# Side-chain preferences of an antibody Fv against a bacterial PBP family protein

A surface that mixes charged side chains with small nonpolar patches poses a double problem: a binder must compensate for the water it strips from polar groups while fitting closely against the groups between them. The target here, a bacterial PBP family phospholipid-binding protein, presents such a site. Arginine-bearing strands lie beside loops containing proline, valine, glycine, aspartate and lysine.

Target sequence: MKYPLLLATLLALPLSAQAERFVLESNALSNGKTLSQAQVFNGFGCHGDNQSPQLSWHGAPANTRSFAVTVYDPDAPTGSGWWHWTVFDLPADTQALAAGAGNPGGALPTGAHQGRTDFGTQGFGGACPPVGDKPHRYQFTVWALDVDKLGVDENASGAMVGFFLRAHALASTSITARYGR

Starting Fv: VH: EVQLVESGGGLVQPGGSLRLSCAASGFTFSDFAMNWVRQAPGKGLEWVGEIKKKSYSYTTHYAESVKGRFTISRDDSKNSLYLQMNSLKTEDTAVYYCARAFPGGGGDEDSDPRKDPWGQGTTVTVSS VL: DIVMTQTPLSLSVTPGQPASISCKSSQSLLDKDGFQDLNWVLQKPGQSPQRLIYEVSKRDSGVPDRFSGSGSGTDFTLKISRVEAEDVGVYYCMQDYTLITFGQGTKLEIK

Backbone model:
């Protein structure tokens, strides 16, 4: 006669109370919107400001060890898209990047690294799709990772960074914008 | 100024063939996908098909109503778009327009996207 | 193919009054990234067609702000806040999400 009677009420309560979703936000970007000139490249015939956007995120998995941010154009006709920005080894307490963090003199957390873009340089390279194309998608993604360090260096291509991100991702979330000229 | 001028229309019997041309000027033709659109007398607009630019391997797509009978081609060195129409039917009677693909939205100072210009059209009449 | 259905097919409006045109698609035009490739095209009498609105609500350069587009998913609307004599013609909705298809057109006339 050892029946524990009332074990139950651990909160069979609203589903919305269970878990916070991993969300990426920006004061410069929204899903379904066109990029402003702030995020357009300065070069290759484009005359934008080439500023990396402000990004913030919340709701990452509790066991997150580091973050990465990528900007990727899947519509570029190169066979492998176009990698506009990779930043990785962001400490686990990182929740935002200020506008311009991916530009020369930008404020990245200590220990963060930037890989090589398909423009051939490190740091943020803005949108510059070929003239006349249907507007290209620009996927701004934050990655929550299960490692402290990604294991690549600042010469890593976008595809190399992407491979390691997918091997270590606990979660990711994106904002997709378009730009055409 | 961007211009598209269609030509090659005329009267043709059912089962016949006709080749339309579109001469482009005032823009870099090779940068754009191109379209054919038609309008039958007293009817609305109907998309006929498209041809992509070289970087997309000149891939073509067609409306079901013309697939297998019509062929779109382009010659970037001549800034020209073509529509080869075979096995023509009376329902193919229309004004045929060429149109370039719609570029991205305004905000880019390098373009003047006031309108995506279409040509004035060339008339094809399929009648016995 | 995505079928585009417009209502009304004909509209007669007193100058200065508003006009509204509905367009329904046979399937959602909303992609996973929040884009909707829905356009409005005007063919004025004796002229070639011209695009007015792209991406549901964005006006092309030179299009007066009395034209506005709205909608989401399968239901879209073009509004003209104050119709003017120069607005006469046939209005088409057009999708370029999957290939290209046009609505039947709405003829706008002035009373």
């Amino acid at each position: 006669m050892k029946y524990p009677l009332l074990l139950a009420t651990l909160l069979a309560l609203p589903l919305s109370a269970q878990a916070e979703r991993f969300v990426l936000e920006s004061n410069a970007l929204s899903n379904g919107k066109t990029l402003s000139q702030a995020q357009v490249f300065n070069g290759f015939g484009c005359h934008g400001d080439n500023q990396s956007p402000q990004l913030s995120w919340h709701g990452a998995p509790a066991n997150t060890r580091s973050f990465a941010v990528t900007v990727y154009d899947p519509d570029a006709p190169t066979g492998s898209g176009w990698w506009h920005w990779t930043v990785f080894d962001l400490p686990a307490d990182t929740q935002a990047l200020a506008a311009g963090a991916g530009n020369p003199g930008g404020a990245l957390p200590t220990g963060a690294h930037q890989g090589r873009t398909d423009f051939g340089t490190q740091g943020f390279g803005g949108a510059c799709p070929p003239v006349g194309d249907k507007p290209h998608r620009y996927q701004f993604t934050v990655w929550a990772l299960d490692v402290d360090k990604l294991g690549v260096d600042e010469n890593a291509s976008g595809a190399m960074v992407g491979f390691f991100l997918r091997a270590h991702a606990l979660a990711s979330t994106s904002i997709t914008a378009r730009y055409g000229r | 100024e961007v211009q598209l001028v269609e030509s090659g229309g005329g009267l043709v019997q059912p089962g016949g063939s006709l080749r339309l041309s579109c001469a482009a000027s005032g823009f870099t033709f090779s940068d754009f996908a191109m379209n054919w659109v038609r309008q039958a007398p007293g009817k609305g607009l109907e998309w006929v098909g498209e041809i992509k630019k070289k970087s997309y391997s000149y891939t073509t797509h067609y409306a079901e109503s013309v697939k297998g009978r019509f062929t779109i081609s382009r010659d970037d060195s001549k800034n020209s778009l073509y529509l080869q129409m075979n096995s023509l039917k009376t329902e193919d009677t229309a004004v045929y327009y060429c149109a370039r693909a719609f570029p991205g939205g305004g905000g880019d100072e390098d373009s003047d996207p006031r309108k995506d210009p279409w040509g004035q059209g060339t008339t094809v009449t399929v009648s016995s | 193919d995505i079928v585009m259905t417009q209502t009304p097919l004909s509209l007669s409006v007193t100058p200065g009054q508003p006009a509204s045109i509905s367009c329904k698609s046979s399937q959602s035009l909303l992609d996973k990234d929040g884009f909707q490739d829905l356009n409005w095209v005007l063919q004025k009498p004796g002229q070639s067609p011209q695009r007015l609105i792209y991406e549901v609500s964005k006006r092309d350069s030179g299009v007066p702000d009395r034209f506005s587009g709205s909608g989401s998913g399968t239901d879209f609307t073009l509004k003209i806040s104050r119709v003017e004599a120069e607005d006469v013609g046939v209005y088409y909705c057009m999708q370029d999400y999957t290939l290209i298809t046009f609505g039947q057109g709405t003829k706008l006339e002035i009373k």

All structures and binding outcomes described here are computed, and none has been tested by experiment. Binder residues are marked HC (heavy chain) or LC (light chain), and unmarked residues belong to the target. Numbering is sequential along each chain and follows no antibody scheme. Each step makes one edit to the incumbent, the best design so far, and is judged against it.

## CDR-L1 and the target's strands

Step 1 is LC D33N. LC Asp33 forms a salt bridge with target Arg137, rests against and hydrogen-bonds to Thr176, and shares a backbone hydrogen bond with Gly32. Predicted affinity is far lower, and the starting design remains the incumbent. The variant cannot be placed reliably on the target, so its contacts are unknown. Asparagine has nearly the shape of aspartate, which points to the lost charge as the likely cause.

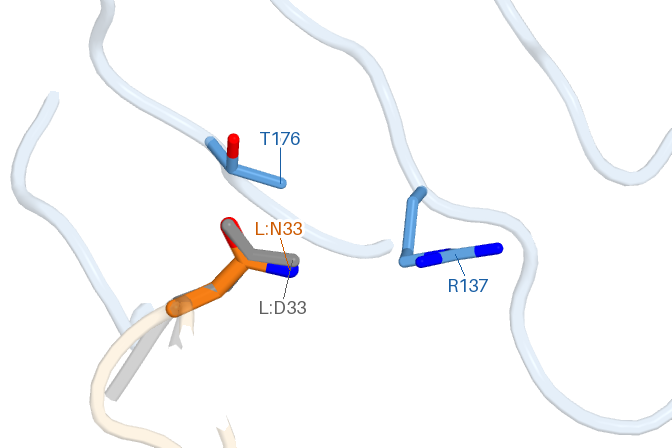
LC D33N laid onto the incumbent's pose, with the old side chain in gray, the new one in orange, and target Arg137 and Thr176 in blue. Throughout, dashed lines are the polar contacts of just the one model drawn; a bond that most other predictions lack is treated as absent in the text.

## CDR-H3, CDR-H1 and the target's loops

In step 2, HC D108Q replaces a CDR-H3 aspartate that lies against target Tyr179 and Arg181. Predicted binding is essentially unchanged, and the edit is not kept. The glutamine meets Thr34 instead, perhaps trading one contact for another of similar worth.

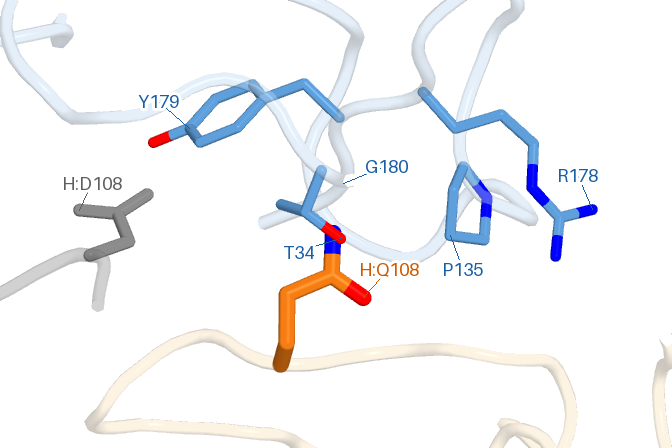
HC D108Q near target Thr34, Arg178 and Tyr179, with the earlier binder laid onto the new pose.

Step 3, HC D110Y, puts an aromatic ring where a CDR-H3 aspartate only grazes target His47. By the model, the variant is about as likely to bind, so the incumbent stands. The tyrosine finds no lasting partner, and HC Asp108 loses its contact with Arg181 at no apparent cost.

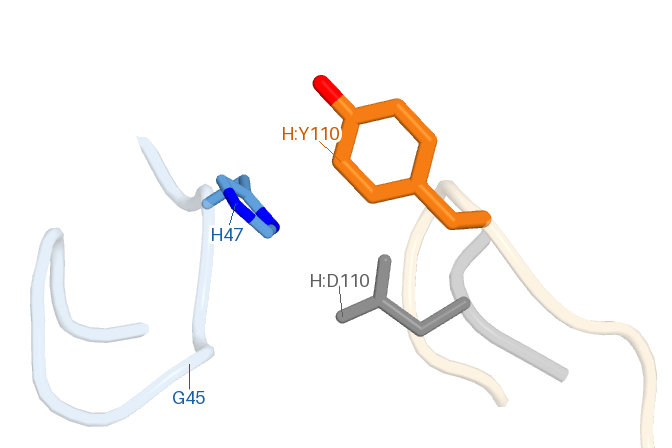
HC D110Y with target Gly45 and His47.

Step 4 moves to CDR-H1 with HC D31L, where the aspartate brushes target Val131 and Gly132. The edit is expected to reduce affinity and is dropped. Leucine makes the same faint contacts, and HC Asp108 again leaves Arg181. That loss is tolerated in step 3, so the contacts do not explain this result.

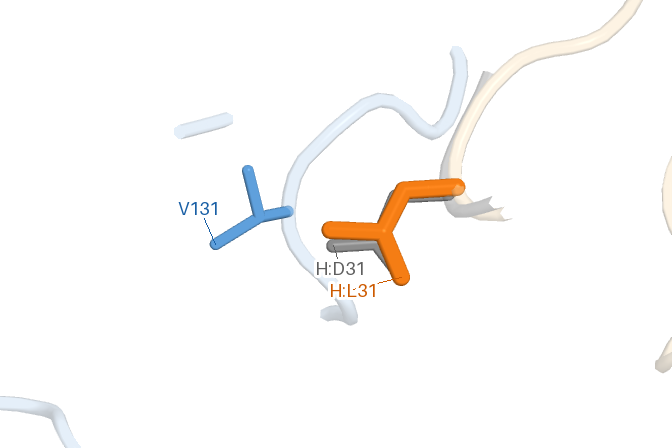
HC D31L beside target Val131.

Step 5, HC G105A, adds a methyl group to a CDR-H3 glycine in marginal contact with target Gly180. Predicted affinity holds level, and the glycine stays. Alanine skims Pro135 and Gly180, probably too lightly to matter, while the contact between HC Asp108 and Arg181 lapses.

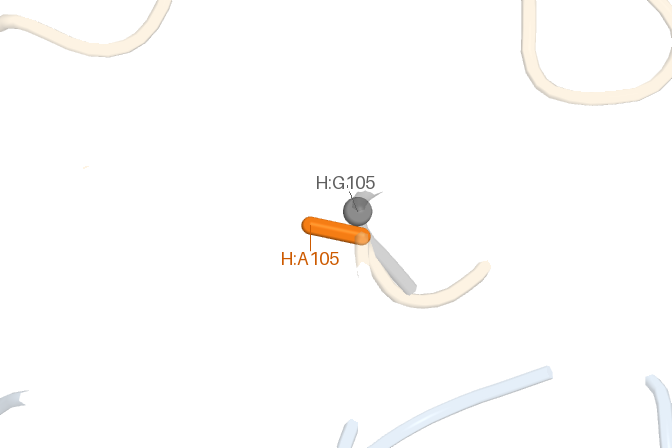
HC G105A, with no target residue near enough to be drawn.

In step 6, HC G107E alters a CDR-H3 glycine whose backbone hydrogen-bonds to target Gln37. No appreciable change in affinity is expected, and the edit is set aside. The new residue pairs its backbone with that of Gly180. Both bonds use the binder's main chain, which may be why the added carboxylate makes little difference.

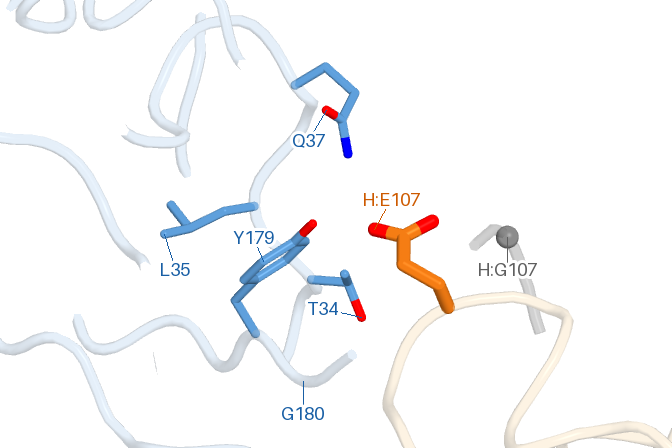
HC G107E near target Gln37, Tyr179 and Gly180, with the earlier binder laid onto the new pose.

## The aromatic residue of CDR-L1

Step 7 is LC F35Y. The phenylalanine ring lies across target Gly32 and the strand residues Thr176, Ala177 and Arg178. Adding the hydroxyl is predicted to destabilize the complex, and the incumbent is retained. No dependable pose emerges for the variant. One possibility is that the site has neither room nor a hydrogen-bond partner for a polar group at the ring's tip.

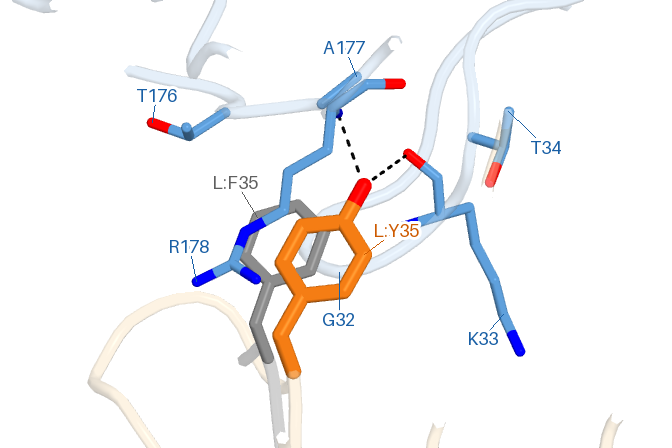
LC F35Y with target Gly32, Thr176, Ala177 and Arg178.

Step 8, LC F35G, removes the same ring from that patch altogether. Predicted binding is weaker, so phenylalanine stays. Glycine scarcely reaches Gly32 and Arg178, and LC Asp33 loses its backbone bond to Gly32. LC Asp31 gains a salt bridge with Arg137, and LC Lys32 no longer sits near that like charge, but these changes apparently cannot replace the packing. Together, the tyrosine and glycine variants suggest a preference for nonpolar bulk here.

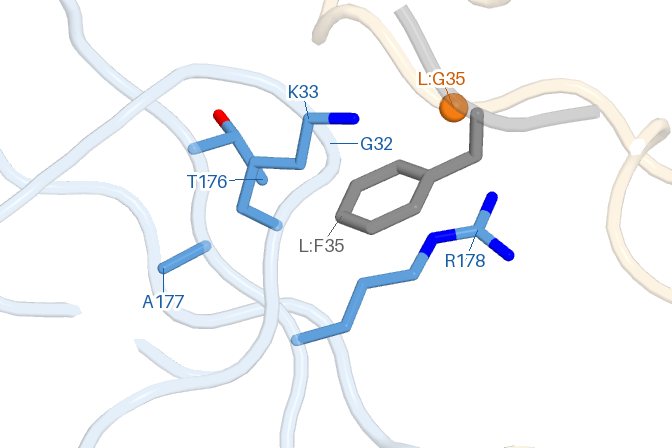
LC F35G with target Gly32, Lys33 and the stretch from Thr176 to Arg178.

## Along the CDR-H3 loop

Step 9, HC D110I, places a branched hydrocarbon at the aspartate that lightly touches target His47. Predicted affinity is about the same, and the edit is not carried forward. Isoleucine just reaches Arg181, while HC Asp108 loses its hold on that residue. With aspartate, tyrosine and isoleucine faring alike, this position probably contributes little.

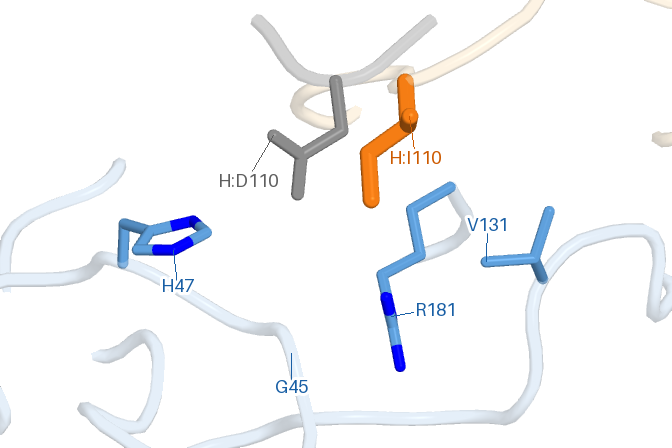
HC D110I with target Gly45, His47, Val131 and Arg181.

In step 10, HC P103V replaces a proline that has no persistent contact with the target. Predicted affinity is higher, and this variant becomes the incumbent. Valine makes only a glancing contact with Gly132, and HC Asp108 comes away from Arg181, so direct contacts hardly account for the gain. Removing proline's backbone constraint may let the loop settle more favorably.

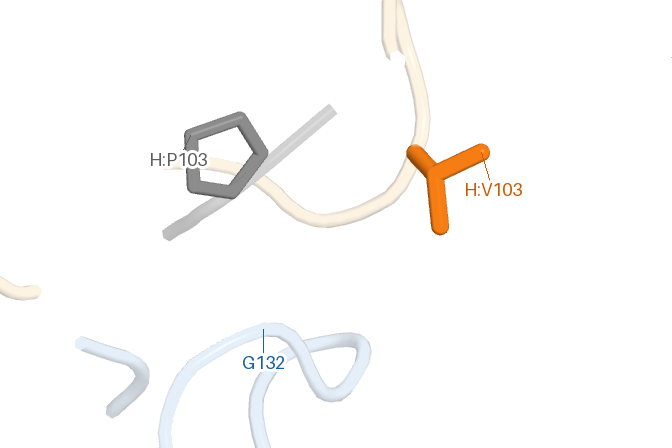
HC P103V near target Gly132, with the earlier binder laid onto the new pose.

Step 11, HC E109D, shortens an acidic side chain that has no regular partner on the target. The complex is predicted to be about as stable as before, and the glutamate remains. Aspartate brushes Gln37, Tyr179 and Arg181 without forming a salt bridge, consistent with a peripheral position.

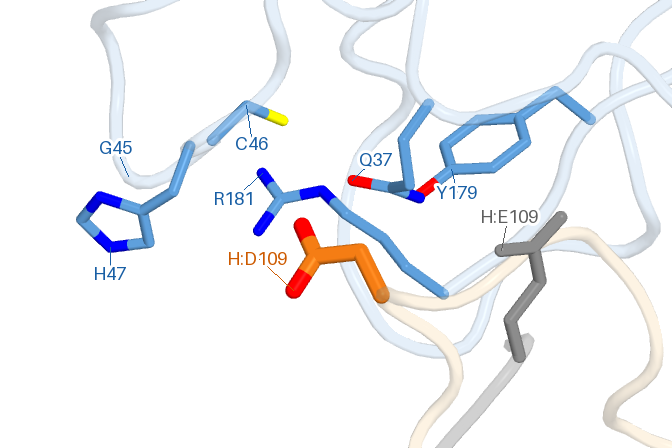
HC E109D near target Gln37, Tyr179 and Arg181, with the earlier binder laid onto the new pose.

## Charged residues of CDR-L1 and CDR-L2

Step 12 applies LC D33N to the incumbent carrying HC Val103. Here the aspartate forms a salt bridge with target Arg137 and sits against Thr176. By the model, the variant is much less likely to bind, and it is discarded. Asparagine keeps the Thr176 contact but loses the salt bridge. LC Lys58 gains a hydrogen bond to the Gly32 backbone and LC Lys32 is no longer close to Arg137, yet neither change seems to compensate. As in step 1, the missing negative charge is the likeliest explanation.

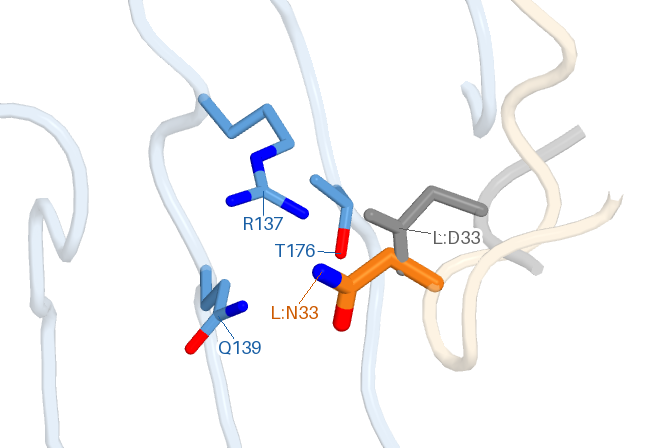
LC D33N with target Arg137, Gln139 and Thr176.

Step 13, LC K58N, changes a CDR-L2 lysine in faint contact with target Thr34. Predicted affinity is lower, and the lysine is kept. The shorter asparagine has no sustained contact with the target. Lost reach or charge may be responsible, although so light a contact offers only a tentative explanation.

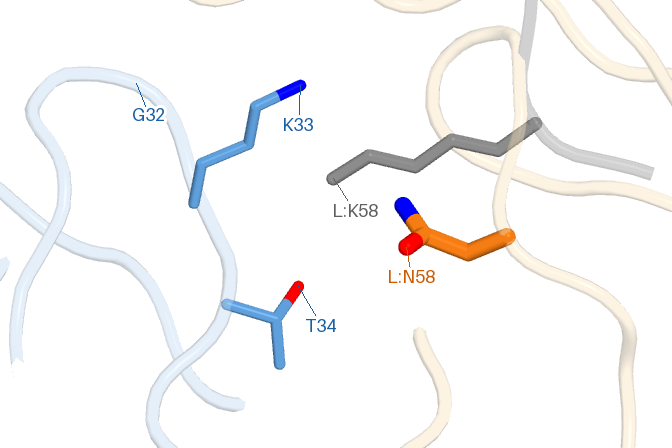
LC K58N with target Gly32, Lys33 and Thr34.

## The heavy chain around target Pro77 and Pro130 to Asp133

In step 14, HC S55L enlarges a CDR-H2 serine that only skims target Pro77. The edit is expected to enhance affinity and joins HC P103V in the incumbent. Leucine nestles against Pro77 and Pro130. Proline rings offer nonpolar surface, which leucine plausibly covers better than a small, polar serine can.

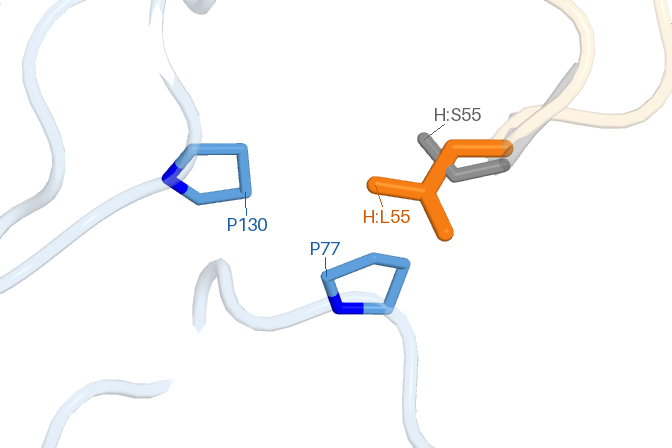
HC S55L with target Pro77 and Pro130.

Step 15, HC P113T, replaces a CDR-H3 proline with no stable contact on the target. Predicted binding is stronger, and the edit is carried forward. Threonine lies against Val131. Elsewhere in the loop, HC Val103 now meets Asp133, while HC Arg114 hydrogen-bonds to the Asp133 backbone and rests on Gly180. The gain may reflect both the new side chain and a repositioning of the loop once the proline is gone.

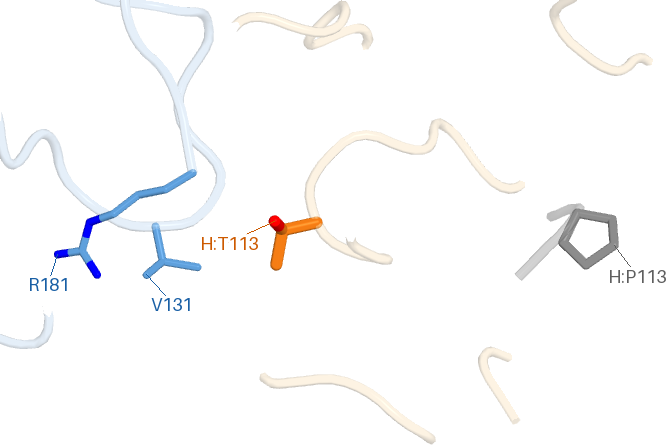
HC P113T near target Val131 and Arg181, with the earlier binder laid onto the new pose.

Step 16, HC F32S, substitutes serine for the CDR-H1 ring that covers target Gly132. The edit is predicted to destabilize the complex greatly, and the incumbent stands. Serine makes no lasting contact, and LC Asp96 loses its salt bridge with Lys134. Glycine leaves its backbone open to a flat ring, and removing that ring may unsettle the way both chains sit on this loop.

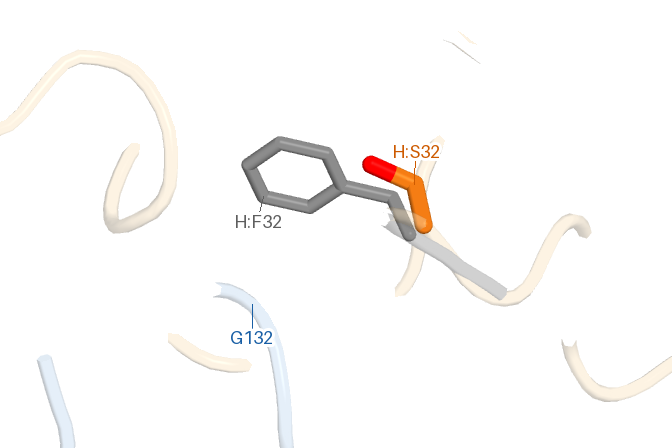
HC F32S beside target Gly132.

## The interface as a whole

The best design of the series combines HC S55L, P103V and P113T with the unchanged light chain. Its predicted affinity is far higher than that of the starting Fv, and its interface is modelled with confidence.

Final Fv: VH: EVQLVESGGGLVQPGGSLRLSCAASGFTFSDFAMNWVRQAPGKGLEWVGEIKKKLYSYTTHYAESVKGRFTISRDDSKNSLYLQMNSLKTEDTAVYYCARAFVGGGGDEDSDTRKDPWGQGTTVTVSS VL: DIVMTQTPLSLSVTPGQPASISCKSSQSLLDKDGFQDLNWVLQKPGQSPQRLIYEVSKRDSGVPDRFSGSGSGTDFTLKISRVEAEDVGVYYCMQDYTLITFGQGTKLEIK

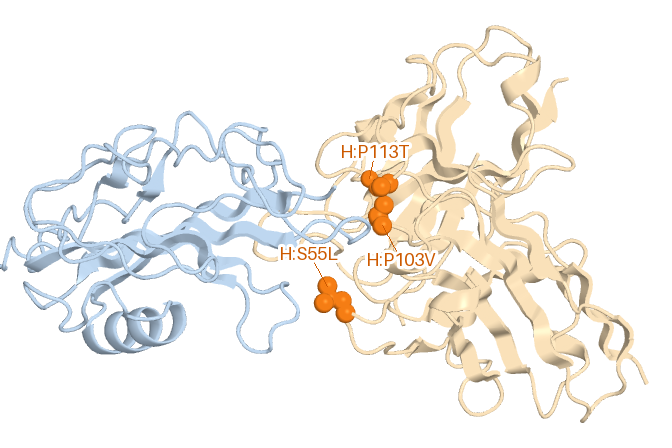
The final complex, with the target in pale blue, the binder in pale orange, and the side chains from HC S55L, P103V and P113T as orange spheres.

On the target's loops, the predictions favor nonpolar cover: an aromatic ring at HC 32 over Gly132, and leucine at HC 55 against Pro77 and Pro130. In CDR-H3 they prefer valine at HC 103 and threonine at HC 113 to proline. Polar contacts surround this packing, although no edit probes them. HC Lys53 and HC Tyr56 engage Asp133, HC Arg114 bonds to the backbones of Asp133 and Arg181, and LC Asp96 pairs with Lys134.

On the basic strands, the predictions favor phenylalanine at LC 35 and aspartate at LC 33. The latter holds Gly32 and Thr176 in the final model, though its earlier salt bridge with Arg137 is not seen there. LC Asp37 and LC Glu55, both unedited, add negative charge against Arg178.

The changes most to avoid, by the model, are neutralizing LC Asp33 and removing the ring of HC Phe32. Tyrosine or glycine at LC 35, leucine at HC 31 and asparagine at LC 58 are also disfavored. The substitutions tried at HC 105 and HC 107 to 110 leave predicted binding much as it is.